Researcher: What surface does this antibody Fv cover on lactoylglutathione lyase from Pseudomonadota?

The target sequence is: METNSDKPRVLSYGHALFMVEDLEKSVKFYTEKLGFVVRPAKPLADGRTFAAFEQGIALVAGRKPDHRQIDHVAFEVNDVRAMRDRLKKDGVPFFTDLHDGPYGLTIYIADLDGLKVELYQPGLKAEAASI

The starting binder is: VH: EVQLVQSGAEVKKPGASVKVSCKASGYTFTFSSIHWVRQAPGQGLEWIGYISGYSGTATYRRKFQGRVTMTADTSTSTVYMELSSLRSEDTAVYYCARVDLRSFQFPFDYWGQGTLVTVSS VL: DVQVTQSPSSLSASVGDRVTITCRSSQSLYENGVILLMSWYLHKPGKAPQLLIYETKGRASGVPDRFSGSGSGTDFTLTISSLQPEDFATYYCQQNVEMTYTFGQGTKVEIK

Predicted starting complex, target first:
Amino acid sequence: METNSDKPRVLSYGHALFMVEDLEKSVKFYTEKLGFVVRPAKPLADGRTFAAFEQGIALVAGRKPDHRQIDHVAFEVNDVRAMRDRLKKDGVPFFTDLHDGPYGLTIYIADLDGLKVELYQPGLKAEAASI
Amino acid sequence: EVQLVQSGAEVKKPGASVKVSCKASGYTFTFSSIHWVRQAPGQGLEWIGYISGYSGTATYRRKFQGRVTMTADTSTSTVYMELSSLRSEDTAVYYCARVDLRSFQFPFDYWGQGTLVTVSS
Amino acid sequence: DVQVTQSPSSLSASVGDRVTITCRSSQSLYENGVILLMSWYLHKPGKAPQLLIYETKGRASGVPDRFSGSGSGTDFTLTISSLQPEDFATYYCQQNVEMTYTFGQGTKVEIK
Repeated sequence: METNSDKPRVLSYGHALFMVEDLEKSVKFYTEKLGFVVRPAKPLADGRTFAAFEQGIALVAGRKPDHRQIDHVAFEVNDVRAMRDRLKKDGVPFFTDLHDGPYGLTIYIADLDGLKVELYQPGLKAEAASI
Repeated sequence: EVQLVQSGAEVKKPGASVKVSCKASGYTFTFSSIHWVRQAPGQGLEWIGYISGYSGTATYRRKFQGRVTMTADTSTSTVYMELSSLRSEDTAVYYCARVDLRSFQFPFDYWGQGTLVTVSS
Repeated sequence: DVQVTQSPSSLSASVGDRVTITCRSSQSLYENGVILLMSWYLHKPGKAPQLLIYETKGRASGVPDRFSGSGSGTDFTLTISSLQPEDFATYYCQQNVEMTYTFGQGTKVEIK
């Protein structure tokens, strides 16, 4: 049963990762000014470098001069292997090939403006390989 | 604070195997991959491969295929690298290093202290 | 295989000097639209390597402002704007191409 719903596509927004100068101040801003809810991820033992919110953004500490404010945006796809193959055939630039991410099997590509786009599929894992 | 602590130095004979451990702490182990890099005396750094803390799946540089095995124990946040059929040219300091899977473009941001493996007759 | 050539292999400089180290990636067959990611490390004898620069120009946490990275295409540089006594070390570039990591041969920086 081959339909347009079987084609590789983005299913939903995942998250955006923002690079911020001061993590604690930024967490305070999003929670106190905007009402964001810190996702109760396992407490980071390094504690001071990463925070996630239920509203679909995450922050990483230590933004450097000349670095971008948004590290990447992430989306869940229905079939990351098929998506990878189509994007390679179409000549889309890749930062990574298939690898394990924290939310499943993942690739990172660049959009036309160089923005990193993470595409992932939950429930899959990278296969053992030799390079 | 993120730490990678490696097992102690080893002395081995040619043909033997060595298993080096790397215990991670200070972060969520499954959000990282652990890479292994070695430096032979008087030489530069050489990448060996990595293992995902998420899946336990390993990827090896072809030069080491068939001689290296990496495993992970998520309950102890520990990675092991085993190198078999040792030769004198495998004498090196072996390092583990972390890559944060939440932002893959970060390179090796934290390193273990190194484990000297000496292969001599 | 994509290779990286680092130069010079060694150099001598005085405290306060501007130091530049270069890495050049081999010509790649650009069939799949891959993107080079370049990082720089400092390594002292008996110590673990230390990340200085990621993604060509991003300074790692705790790295002083005198360290900077630049580059495009296949040519990348690490610059130390005013060399300090603690900067005596060997420096390595590292490229990441689709999950394959390759180090340059290293540049030993010696203080006169």

Modeller: It covers a strand surface with exposed aromatic rings and scattered charges, the neighbouring loops, and the C-terminal tail. All structures and outcomes here are computed predictions, not experimental measurements. Binder residues carry VH or VL, unprefixed residues are the target's, and numbering is sequential along each chain.

Researcher: What happens with VH Y27L, VH Y54H, VH T57Y and VL R59S?

Modeller: Together they are predicted to impair binding greatly. In the starting CDR-H2, VH Y54 rests against D100, P102 and G104, while VH T57 lies along the tail and hydrogen-bonds to the A126 backbone. The other two positions make little contact. A bulky tyrosine may crowd the tail, but the variant has no reliable pose to confirm that. The start stays.

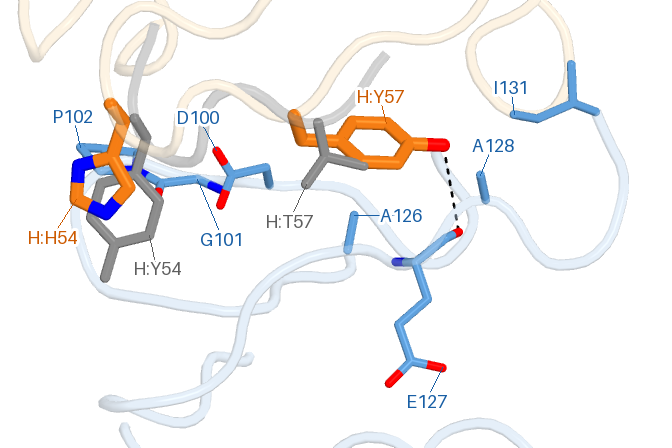
VH Y54H and VH T57Y near D100, P102 and A126, with old side chains gray, new ones orange and target residues blue. Dashes in these pictures mark polar contacts in a single prediction; only those that persist from model to model count as bonds in the text.

Researcher: And VH G26R with VL M99L?

Modeller: That design is far inferior by the score and is dropped. VH G26, in CDR-H1, grazes A45 and D46, while VL M99, in CDR-L3, nestles against T96 and H99. Arginine needs much more room, and branched leucine is less adaptable than methionine. Either could matter, but the new contacts are uncertain.

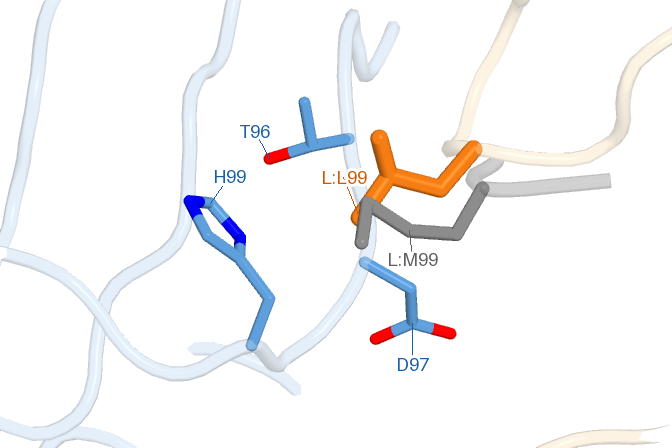
VL M99L beside target T96, D97 and H99.

Researcher: What about VL K57S and VL G58Y, in CDR-L2?

Modeller: The pair is predicted to improve binding, giving the best design so far. VL K57 only brushes D66, and serine makes no steady contact. VL G58 has no lasting partner, whereas tyrosine lies against M19, H67 and R68 and hydrogen-bonds to R68, including its backbone. That added surface probably explains the gain, although neither replacement is tested alone.

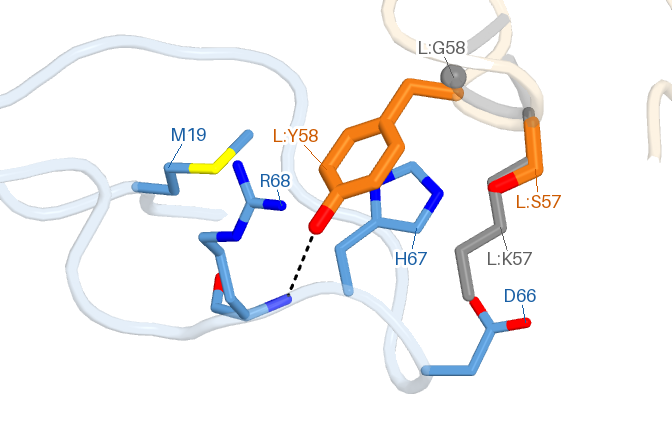
VL G58Y and VL K57S with target M19, D66, H67 and R68.

Researcher: How do VH T28V, VH Y54S, VH A58N and VH F104R fare on that background?

Modeller: They are predicted to impair binding severely, and none is kept. Beforehand, VH Y54 touches D100, VH A58 pairs backbones with A129, and VH F104, in CDR-H3, meets H72 and Y108; VH T28 has no steady partner. Losing two rings while adding a charge may be costly, but no dependable pose emerges to show why.

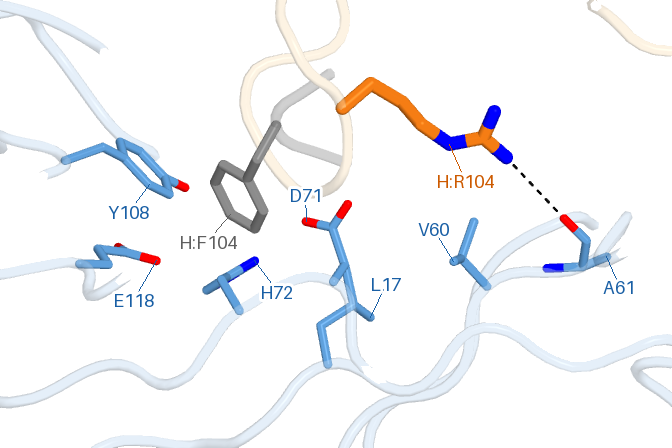
VH F104R among target residues including D71, H72 and Y108.

Researcher: What about VH L101F, VH S103E, VL L37V and VL E55N?

Modeller: By the score, this is far inferior to the best design so far, which stands. VL E55 forms salt bridges with R68 and K116 that neutral asparagine cannot, and VL L37 reaches F95, which shorter valine might miss. Both VH positions touch the target lightly, though glutamate could bring negative charge near D71. These remain inferences, since the variant cannot be placed confidently.

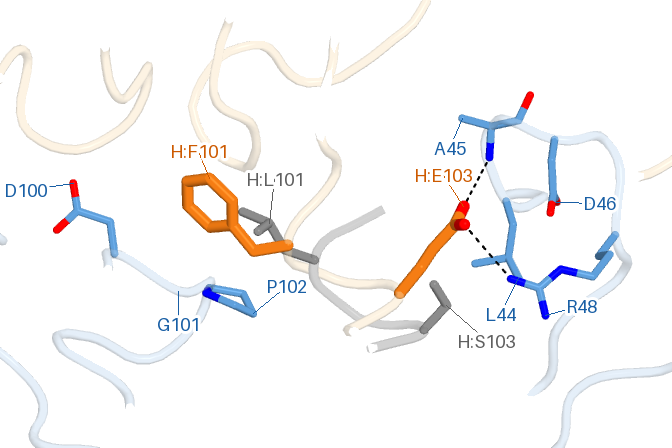
VH L101F and VH S103E with target residues including D46, D100 and P102.

Researcher: And VH Y54W with VL R59S?

Modeller: This design is superior by the score, so both carry forward. Tryptophan rests on D100 as tyrosine does. VL R59 merely skims H67, while serine settles against K64, and VH T57 regains contact with A126. Removing a positive charge beside a lysine may help, but the contributions cannot be separated.

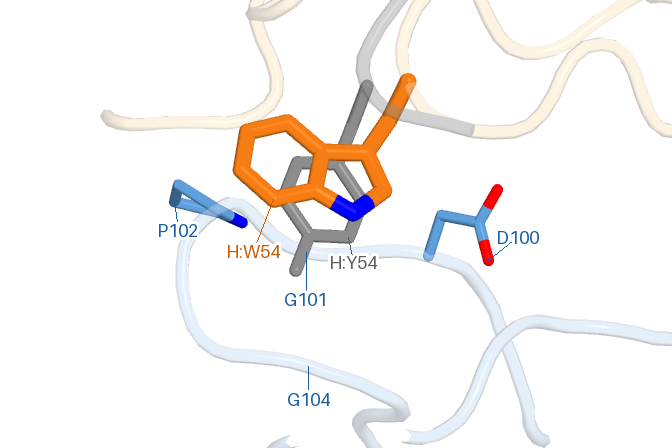
VH Y54W beside target D100, G101, P102 and G104.

Researcher: What does VH F104G do alone?

Modeller: It is predicted to improve binding and is kept. The phenylalanine contacts F95, Y108 and K116 in the preceding design; glycine gives up that packing and makes a backbone hydrogen bond to K116. Its flexibility may let CDR-H3 settle more comfortably. Distant contacts shift too: VH R62 gains a backbone bond to I131, while VH S52 loses its hydrogen bond to D100.

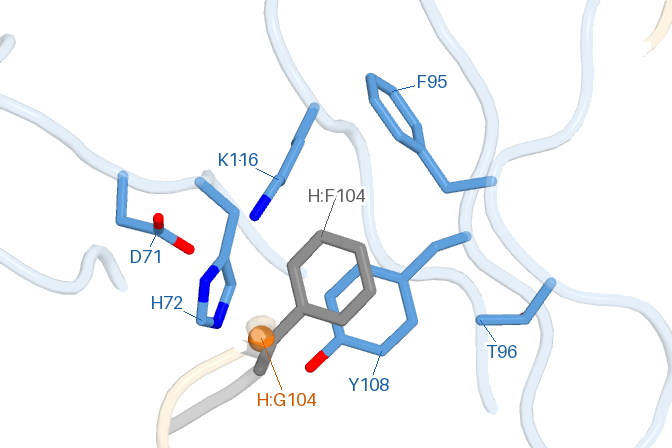
VH F104G with target residues including F95, Y108 and K116.

Researcher: What follows from VH W54R, VH Q105L, VL G33N and VL Y58F?

Modeller: The combination is superior by the score and becomes the best design so far. VH R54 keeps tryptophan's contact with P102 and adds hydrogen bonds to the G101 and L124 backbones. VH L105 trades glutamine's hydrogen bond to D71 for packing against F95, Y108 and K116, plausibly a good setting for leucine. VL N33, in CDR-L1, retains the backbone pairing with F94 and adds contact with G91. VL F58 stays against H67 and R68 but loses tyrosine's hydrogen bonds and M19 contact. The credit belongs to the set.

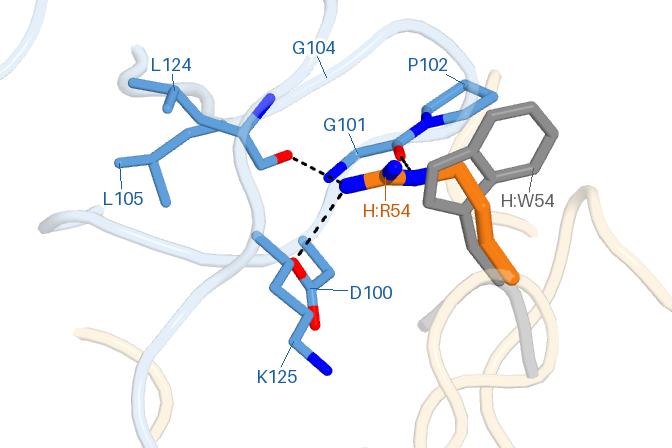
VH W54R near target G101, P102 and L124.

Researcher: How about VH S55Y with VL E55L?

Modeller: Binding is predicted to be greatly impaired, so both are discarded. VH S55 hydrogen-bonds to D100 and touches K125, where tyrosine may not fit. Leucine cannot reproduce the salt bridges from VL E55 to R68 and K116. With no trustworthy pose, either explanation remains possible.

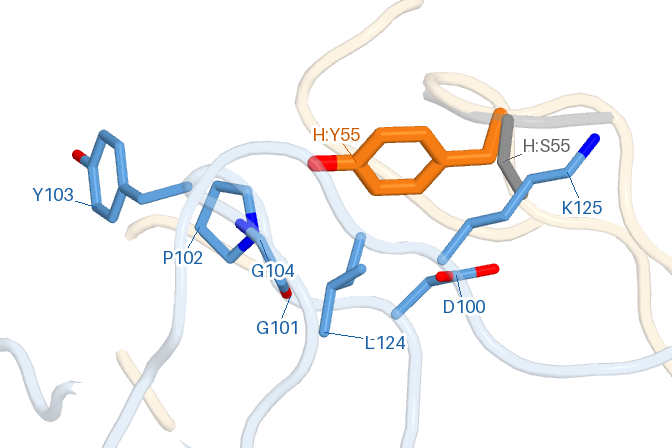
VH S55Y, laid onto the earlier design's pose, near target D100 and K125.

Researcher: And VH T57K by itself?

Modeller: It is inferior by the score, and threonine stays. Threonine hydrogen-bonds to the A126 backbone and lies against E127 and A128, whereas lysine only grazes D100 and A126. VH A58 also loses its backbone bond to A129, and VH W47 and VH T59 lose I131. The short polar side chain seems to help seat the whole tail.

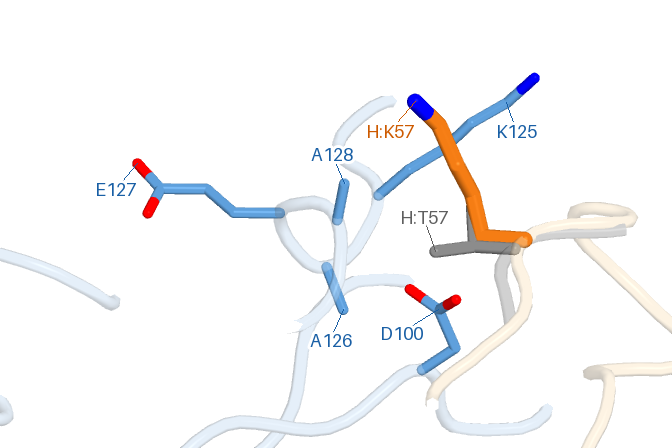
VH T57K alongside target D100, A126, E127 and A128.

Researcher: What about VH G104E with VL I35T?

Modeller: These are predicted to impair binding sharply and are not retained. Like glycine, the glutamate only brushes D71 and K116, additionally grazing V60, so it brings a charge with no firm partner. Threonine preserves the F94 backbone bond and F95 contact of VL I35 but loses P93. Both could cost something, though these modest changes do not fully explain so large a drop.

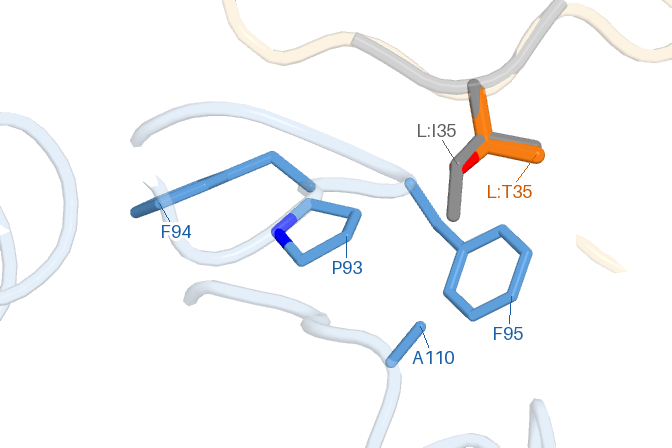
VL I35T beside target P93, F94, F95 and A110.

Researcher: What happens with VL F58N and VL S59R?

Modeller: The result is inferior by the score, leaving the best design so far unchanged. Asparagine keeps H67 but loses the ring's contact with R68, and the salt bridge from VL E55 to R68 disappears. Arginine exchanges serine's K64 contact for a salt bridge with D66. That new pair, even with hydrogen bonds gained elsewhere, apparently does not offset the losses.

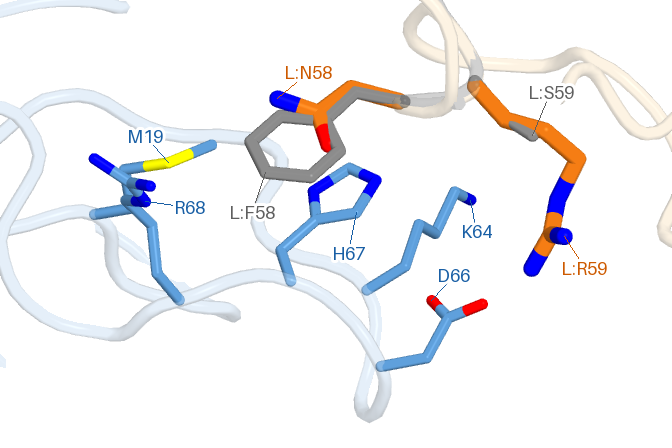
VL S59R and VL F58N with target K64, D66, H67 and R68.

Researcher: And VH G104D alone?

Modeller: Aspartate is predicted to impair binding, so glycine remains. Where glycine lightly touches D71 and K116, aspartate puts a negative charge close to D71, making repulsion a likely cause. The backbone hydrogen bond from VL V63 to K64 is also lost.

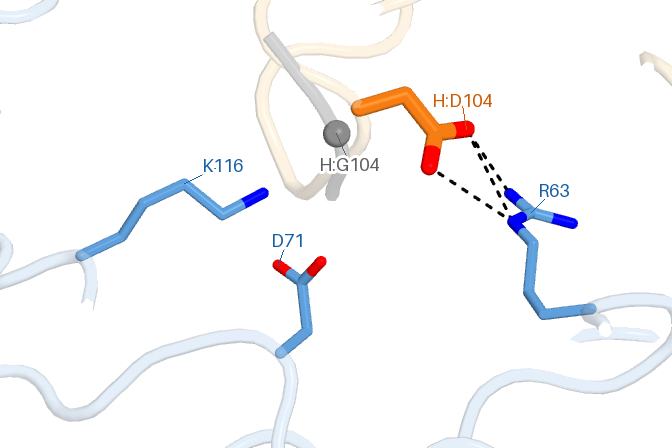
VH G104D near target R63, D71 and K116.

Researcher: How do VH G26A and VL T100I compare?

Modeller: They make a design that is inferior by the score and is set aside. Alanine loses glycine's faint contacts with A45 and D46, while isoleucine packs against I131, which threonine only skims. The contacts do not readily explain the decline.

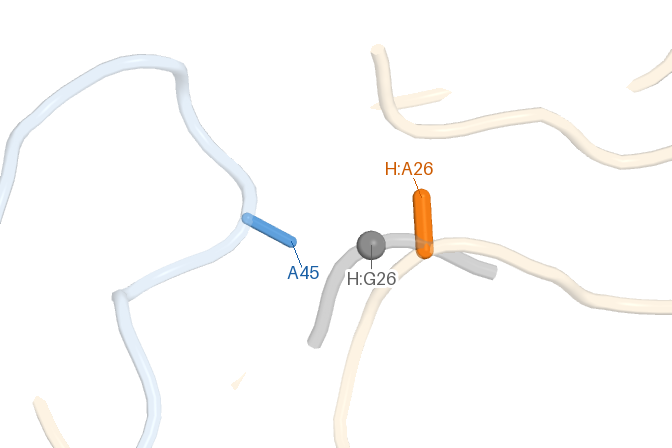
VH G26A beside target A45.

Researcher: Which design is best overall?

Modeller: The one carrying VH Y54R, VH F104G, VH Q105L, VL G33N, VL K57S, VL G58F and VL R59S relative to the start. It is far superior to the start by the score, with a confidently predicted interface.

Its sequence is: VH: EVQLVQSGAEVKKPGASVKVSCKASGYTFTFSSIHWVRQAPGQGLEWIGYISGRSGTATYRRKFQGRVTMTADTSTSTVYMELSSLRSEDTAVYYCARVDLRSGLFPFDYWGQGTLVTVSS VL: DVQVTQSPSSLSASVGDRVTITCRSSQSLYENNVILLMSWYLHKPGKAPQLLIYETSFSASGVPDRFSGSGSGTDFTLTISSLQPEDFATYYCQQNVEMTYTFGQGTKVEIK

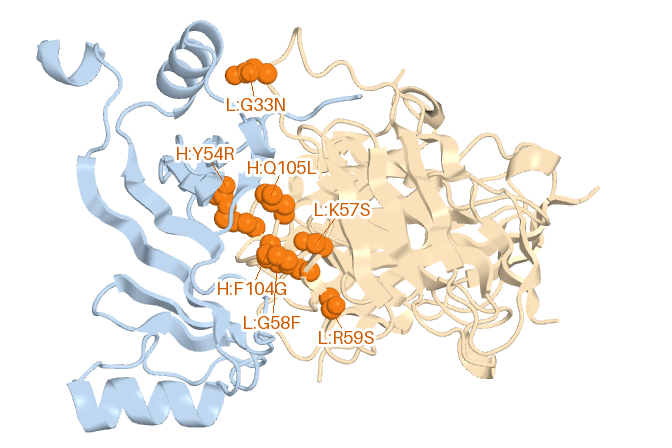
The whole final complex, with the target pale blue, the binder pale orange and side chains that differ from the start as orange spheres.

Researcher: What does this target want from a binder?

Modeller: The predictions favor hydrophobic side chains over F95 and Y108, supplied by VH L105, VH F106, VL I35 and VL L37, alongside backbone pairing with F94. Around R68 and K116, they favor an aromatic ring at VL 58 and an acid at VL 55, with small VL S59 nearby. Along the tail, they favor threonine at VH 57 and backbone bonds from VH A58 and VH Y60, while long VH R54 and small VH S55 donate hydrogen bonds around D100 and G101.

Single replacements support glycine over phenylalanine or aspartate at VH 104, and threonine over lysine at VH 57; the other preferences rest on grouped replacements or modelled contacts. The predictions argue against adding acid near D71, putting bulky side chains at VH 55 or VH 57, and stripping R68 of its aromatic and acidic partners.